# Designing a minibinder against ammonia monooxygenase

The target is ammonia monooxygenase from Actinomycetes, possibly a single domain of it.

Target sequence: MTHLLCRACGARLTGELRPVTDADRAAAPPVRPEEPAPSVPVGTFAVDPEPFGAPYVPGPGGHRVPGGPAGCVVLHPAESLAVRRHHDGYRLAGCCARDGMQGPNLLCDACGAEVGTLRDDCWVAESGVWLDPQAVATSPTLP

Starting binder, 94 residues: SKGEIMKKILDKFNDIAKKALKQVKDEEIKIKIKVALDQTDVIYGALNAPKEDLMRMLRALKKTMKQLEDYFQKSEFAKEYDEIIKKIDELLAQ

Folding the sequences together gives this model.
Amino acid sequence: MTHLLCRACGARLTGELRPVTDADRAAAPPVRPEEPAPSVPVGTFAVDPEPFGAPYVPGPGGHRVPGGPAGCVVLHPAESLAVRRHHDGYRLAGCCARDGMQGPNLLCDACGAEVGTLRDDCWVAESGVWLDPQAVATSPTLP
Amino acid sequence: SKGEIMKKILDKFNDIAKKALKQVKDEEIKIKIKVALDQTDVIYGALNAPKEDLMRMLRALKKTMKQLEDYFQKSEFAKEYDEIIKKIDELLAQ
């Protein structure tokens, strides 16, 4: 079992989590066509090897791609977290909800450090919370 | 191809949206234009995604554009805006 700590203050951000499995993903209920599927089920986590979020940088083909941190810890968008929403409303912008494209929008509830990004807008490929590996630490430390 | 048609529509919208950003003073409208531009960046990168995902993204772009309709209809971009919406509707009808 694993939980996440704020690197800035040591506060516990999550309950106990386990790595997501293929069985967990196969058991996930279908979503409506207008809703993105959660990246992982509640109570589980994954590590996203790809860059996530801002800043968006020029990519192949002339469109912008994520230039943010790789190795984010990904949680269900409804995971219970000791966080609060960012005070800059632009960080929370989106079509129907938060699109997560303007930088971190979640703060450590204890100290206010930026810890991650909620992305739960209607048009995103997957919904979730991406916790920045430079802002959070796993306990115990992952290999 | 369908990907080329969609890219052309997104290019037209990006053109008018970026021009609008240079002149718009209303902060709420500016934010919504930026949201729409962000949506197009994702669609550009997902032109080979499954049709269902691409149509969901396109419906969301249209929804954001409709929130900007009053602004665009009163702007110098009104004809281009209407043409873009019509082309999006044609893609969604397929």

The site consists mostly of target loops, including Ala93 to Cys95 and Trp123, along with helical Tyr90 and strand residues His63 and Arg64. Binder helices 2 and 3 face it. Every structure and change in binding here is computed, not measured.

Each step mutates the parent sequence, the best binder so far, and only improvements carry forward.

## Step 1

Q: What do Gln39Glu, Asp41Ala, Ala60Met and Lys63Met together do to predicted affinity?

A: They lower it sharply. In the parent, Gln39 and Ala60 touch target Trp123, Asp41 meets target Arg64, and Lys63 lies against target Cys95 and Cys96. The variant has no reliable pose. New charge or bulk beside the tryptophan may hurt, but no mutation is isolated.

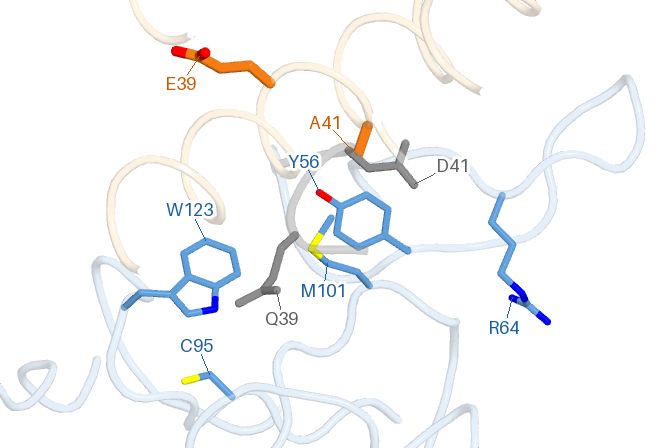
Asp41Ala and Gln39Glu, with old side chains gray, new ones orange, and target residues, including Arg64 and Trp123, blue. Each close-up shows one of several predicted models, with close polar atoms joined by dashes; the text follows the consensus of the predictions, so the two can differ.

## Step 2

Q: I'm considering ordering Gln67Asn. Is it predicted to bind better or worse than the parent sequence?

A: Worse. Gln67, on helix 3, only grazes target Cys95, and the variant cannot be placed confidently. Asparagine's shorter amide may fall out of reach.

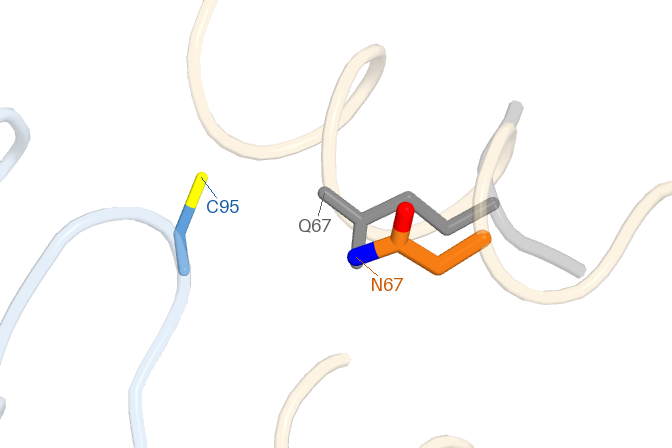
Gln67Asn with target Cys95.

## Step 3

Q: Tell me plainly whether combining Ile31Phe, Asp41Tyr, Tyr44Lys and Arg56His helps or harms predicted binding.

A: It harms it greatly. Binder Ile31, Asp41 and Tyr44 rest against target Tyr90, Arg64 and His63 respectively, while Arg56 hydrogen-bonds to the target backbone at Trp123 and Val124. No dependable pose remains. Histidine may lack arginine's reach, though any of the four could be responsible.

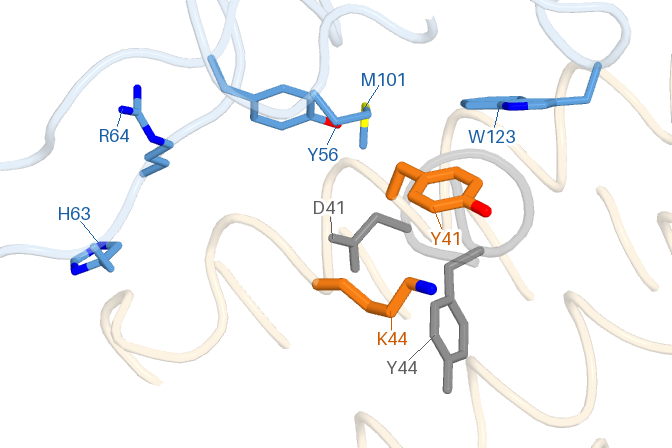
Asp41Tyr and Tyr44Lys with target His63, Arg64 and Trp123.

## Step 4

Q: What does Val35Ser do to computed affinity?

A: It lowers it substantially. Val35, on helix 2, sits against target Ala93 and Gly94; with serine, the binder's placement is uncertain. A small polar group probably covers this loop less well than valine's two methyls.

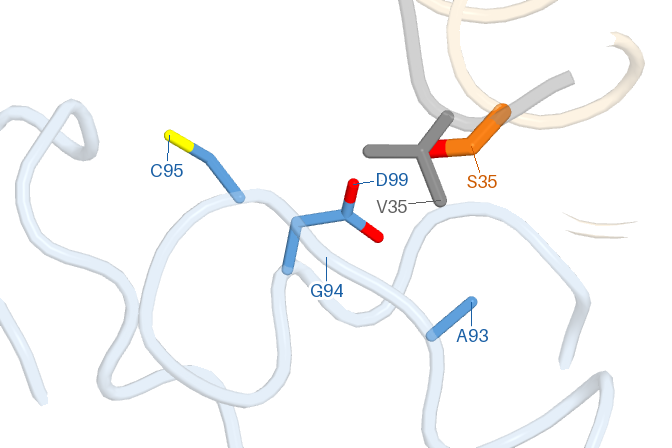
Val35Ser with target Ala93, Gly94, Cys95 and Asp99.

## Step 5

Q: If I order Gly45His, should I expect better or worse binding?

A: Expect much worse. Gly45, on helix 2, just brushes target His63, and the variant finds no convincing pose. There may be no room for a ring here.

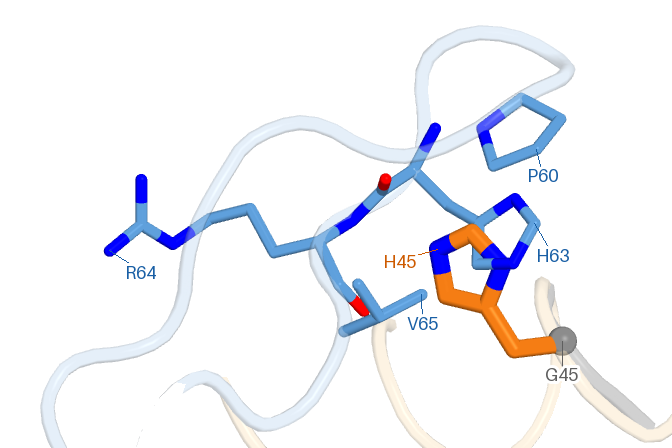
Gly45His overlaid on the parent's pose, with target His63 and Arg64.

## Step 6

Q: Does Glu52Lys help or harm modelled binding?

A: It helps, and Lys52 joins the parent sequence. Neither side chain at this helix 3 position holds a target contact, and binder Arg56 loses its hydrogen bond to target Trp123. The charge reversal might act at a distance, but the contacts do not explain the gain.

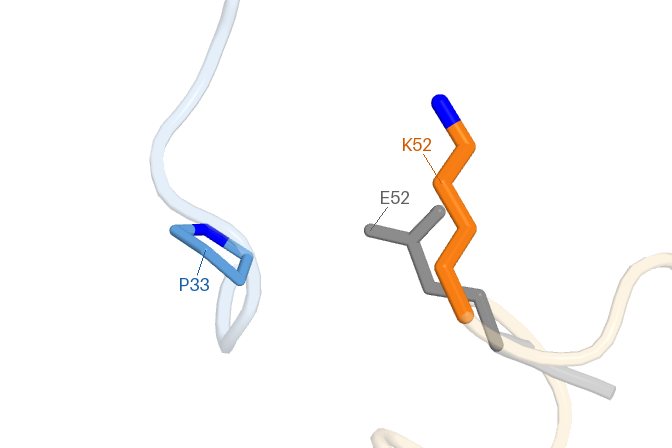
Glu52Lys with target Pro33.

## Step 7

Q: How does Asp41Tyr affect predicted affinity?

A: It lowers it. In the current parent, Asp41 on helix 2 touches target His63 and Arg64, forming a salt bridge with the latter. Tyrosine keeps neither contact, perhaps because it is bulky and uncharged, and binder Tyr44 leaves His63. New hydrogen bonds from binder Arg56 and Gln67 to the target backbone do not compensate.

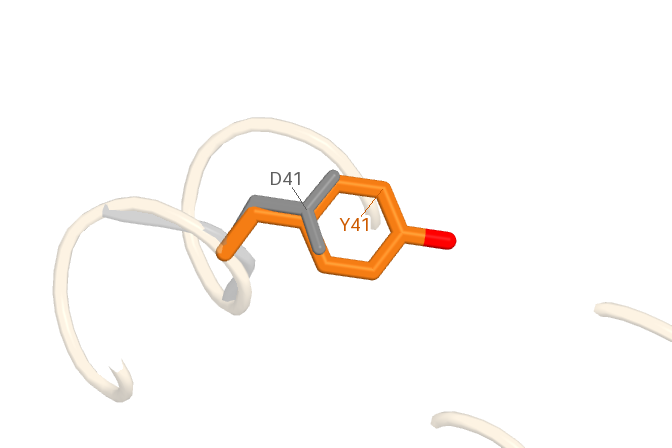
Asp41Tyr, with the parent overlaid on the new pose and no target residue near enough to draw.

## Step 8

Q: Before I order Asp38Pro, is it predicted to bind better or worse?

A: Far worse. Asp38 forms a salt bridge with target Arg64 and touches target Met101, though it lies near the like-charged target Asp99. The variant has no trustworthy pose. Proline removes the charge and probably distorts helix 2.

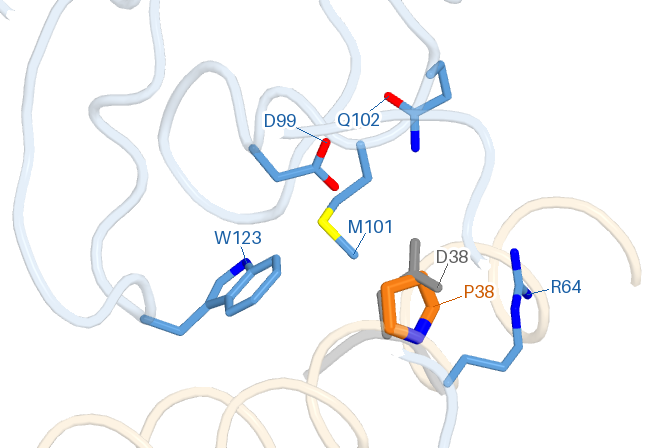
Asp38Pro with target Arg64, Asp99 and Met101.

## Step 9

Q: Plainly, does Gly45Ala help or harm computed binding?

A: It harms it. Both residues merely graze target His63, so the contacts offer no explanation. Since histidine costs more than alanine, space here may be tight.

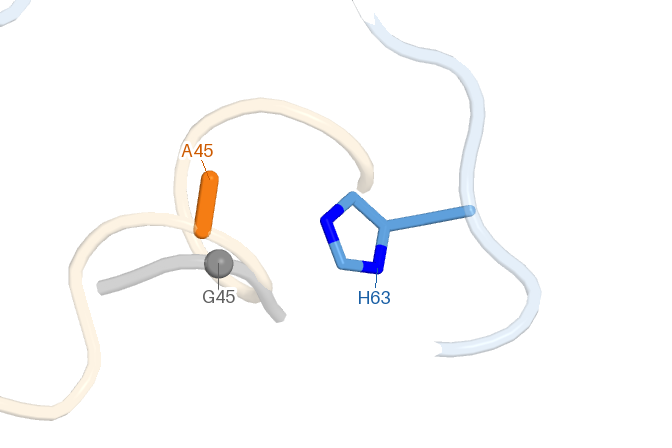
Gly45Ala with target His63.

## Step 10

Q: What does Asp41Gln do to modelled affinity?

A: It lowers it. Glutamine trades aspartate's packing and salt bridge at target His63 and Arg64 for a hydrogen bond to the Arg64 backbone. Together with the tyrosine result, this suggests that a short acidic side chain suits this parent.

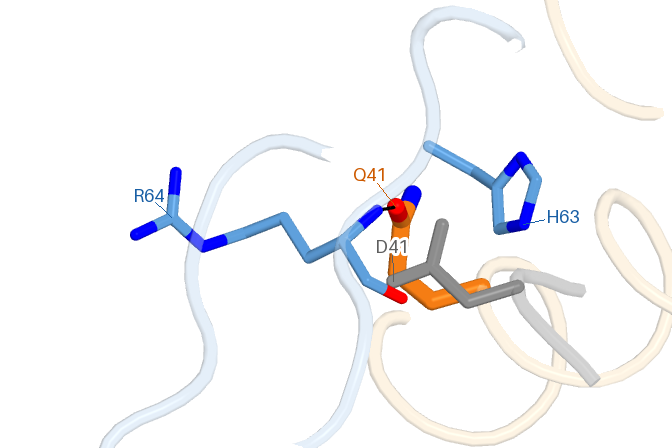
Asp41Gln with target His63 and Arg64.

## Step 11

Q: I might order Ile31Phe, Val42Met, Met57Ile and Ala60Met together. Is predicted binding better or worse?

A: Much worse. In the parent, Ile31 meets target Tyr90, Val42 and Ala60 press against target Trp123, and Met57 skims target Trp123 and Ala125. The variant cannot be positioned reliably. Three side chains grow, so crowding is plausible, but their effects cannot be separated.

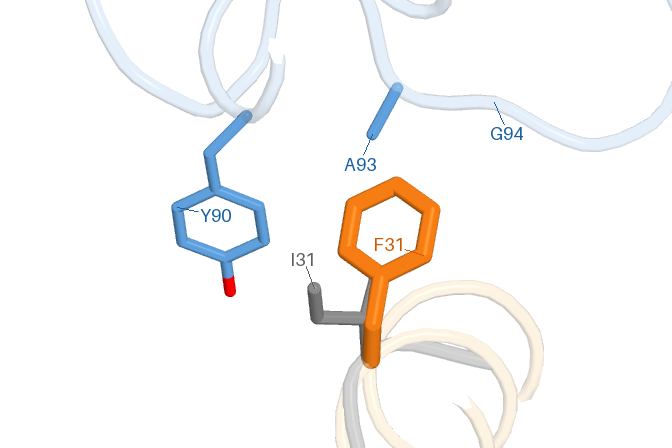
Ile31Phe overlaid on the parent's pose, with target Tyr90, Ala93 and Gly94.

## Step 12

Q: Is Asp38Glu expected to help or harm binding?

A: To harm it severely. Aspartate's contacts with target Arg64 and Met101 give way to an uncertain pose. Glutamate keeps the charge but adds a methylene, suggesting that length and geometry matter here.

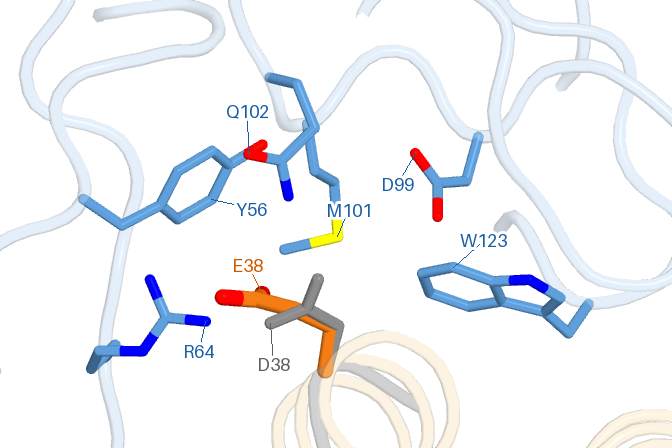
Asp38Glu overlaid on the parent's pose, with target Arg64, Asp99 and Met101.

## Step 13

Q: What happens to predicted affinity with Lys32Glu?

A: It falls steeply. Lys32, on helix 2, hydrogen-bonds to the backbone of target Gly94, and the variant has no credible placement. A likely reason is that charged glutamate cannot donate to a backbone carbonyl.

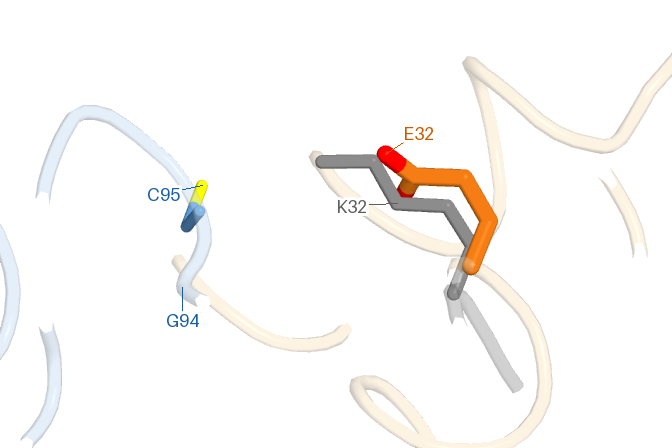
Lys32Glu with target Gly94 and Cys95.

## Step 14

Q: Suppose I order Lys12Ile. Should I expect better or worse binding?

A: Expect far better, so Ile12 is kept. Neither residue at this helix 1 position steadily touches the target. Elsewhere, binder Asp38 gains a hydrogen bond to target Tyr90 and no longer sits close to target Asp99. Binder Ile43 now meets target Trp123, whose backbone regains its bond from Arg56, while binder Asp41 loses its salt bridge. Isoleucine may act indirectly, by adjusting how the helices pack.

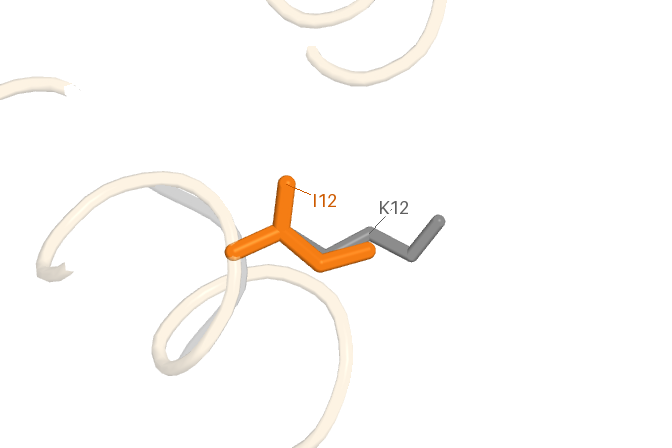
Lys12Ile, with the parent overlaid on the new pose and no target residue near enough to draw.

## Step 15

Q: Tell me whether Gly3Arg helps or harms predicted binding.

A: It harms it greatly. Position 3, on helix 1, has no lasting target contact either way. However, binder Val35 leaves target Ala93, Ile43 leaves target Trp123, and Asp38 loses target Tyr90 and returns near target Asp99. Binder Asp38 and Asp41 both gain salt bridges to target Arg64, which apparently cannot offset those changes.

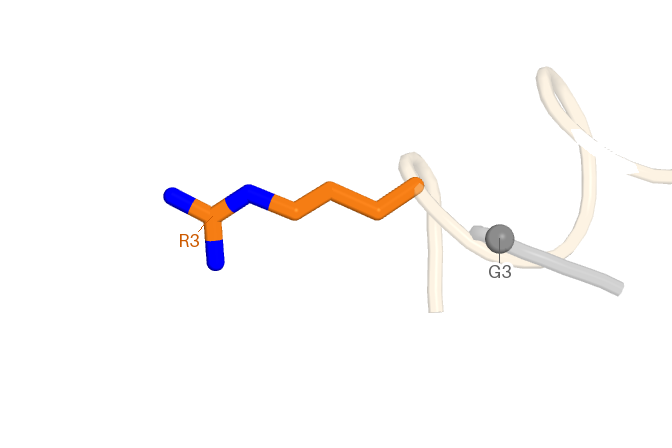
Gly3Arg, with no target residue near enough to draw.

## Step 16

Q: What do Phe13Tyr, Tyr44Ser, Phe72Tyr and Gln73Leu together do to computed affinity?

A: They raise it, and all four enter the parent sequence. Serine gives up Tyr44's contact with target His63, while positions 13 (helix 1), 72 and 73 (helix 3) make no stable target contact before or after. Binder Ile31 gains target Gly89, Ala60 gains target Cys95, and Asp41 leaves target Arg64. The binder may be settling away from the strand, but no single mutation can be credited.

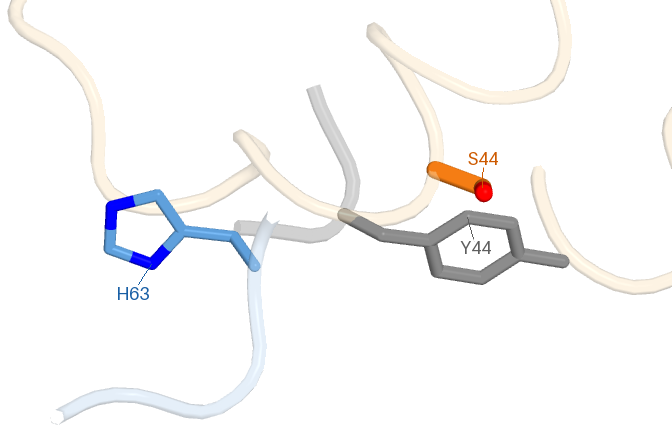
Tyr44Ser with target His63.

## Step 17

Q: I'm weighing an order for Arg56Ala. Is modelled binding better or worse?

A: Far worse. Arg56, on helix 3, hydrogen-bonds to the backbone of target Trp123 and lies along target Val124 and Ala125. Alanine offers neither the reach nor a side-chain donor, which may be why no reliable pose emerges.

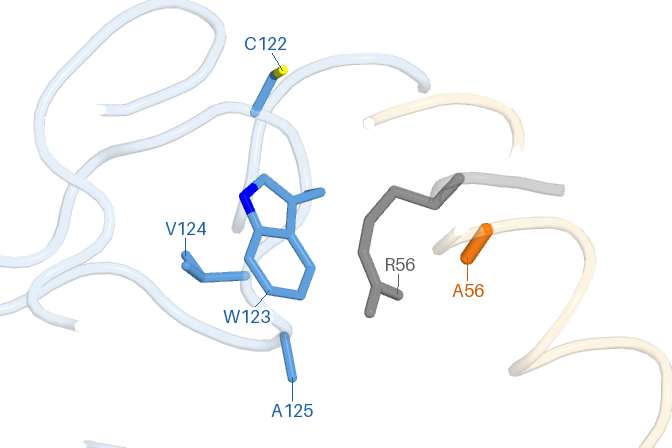
Arg56Ala with target Cys122, Trp123, Val124 and Ala125.

## Step 18

Q: Does combining Val35Ile, Val42Gly, Arg59Glu and Gln67Met help or harm predicted binding?

A: It harms it badly. In the parent, Val35 touches target Gly94, Val42 touches target Trp123, Arg59 brushes target Glu34, and Gln67 hydrogen-bonds to the backbone of target Cys95. The variant's pose is unresolved. Crowding, lost packing, charge repulsion and a missing hydrogen bond are the respective suspects, none tested alone.

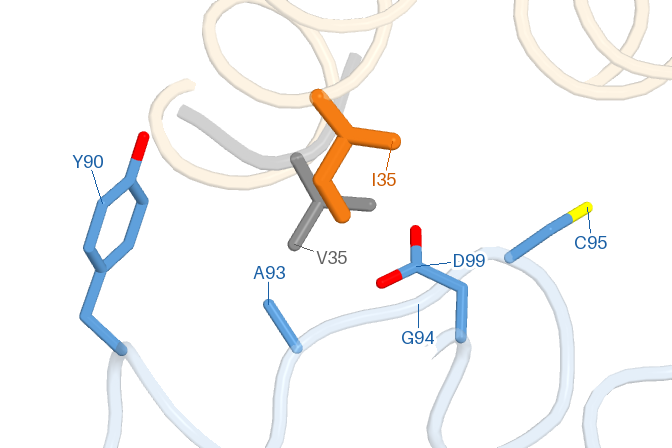
Val35Ile with target Tyr90, Ala93, Gly94 and Cys95.

## What the target wants

The best design comes from step 16 and is predicted to bind far better than the start, with a confidently modelled interface. It carries Lys12Ile, Phe13Tyr, Tyr44Ser, Glu52Lys, Phe72Tyr and Gln73Leu.

Final sequence: SKGEIMKKILDIYNDIAKKALKQVKDEEIKIKIKVALDQTDVISGALNAPKKDLMRMLRALKKTMKQLEDYYLKSEFAKEYDEIIKKIDELLAQ

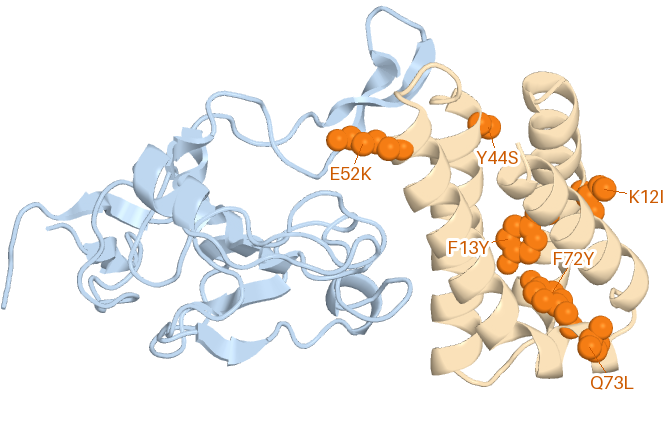
The final complex, with the target pale blue, the binder pale orange, and side chains that differ from the start as orange spheres.

The predictions favor a largely nonpolar cradle for target Trp123, built from binder Gln39, Val42, Ile43, Met57 and a small Ala60. Binder Ile31 and Lys34 cover target Tyr90, a compact hydrophobic Val35 covers target Gly94, and Lys63 rests on target Cys95. Long hydrogen-bond donors at binder Lys32, Arg56 and Gln67 reach the target's loop backbone, while a short Asp38 bonds to target Tyr90 and Gln102.

They disfavor shortening or removing those donors, serine at 35, proline or glutamate at 38, added bulk at Gly45, and arginine at 3. Binder Asp41 is preferred to tyrosine or glutamine, although its salt bridge appears dispensable. None of the retained new side chains steadily touches the target, so the predictions favor preserving the central contacts and tuning the helices around them.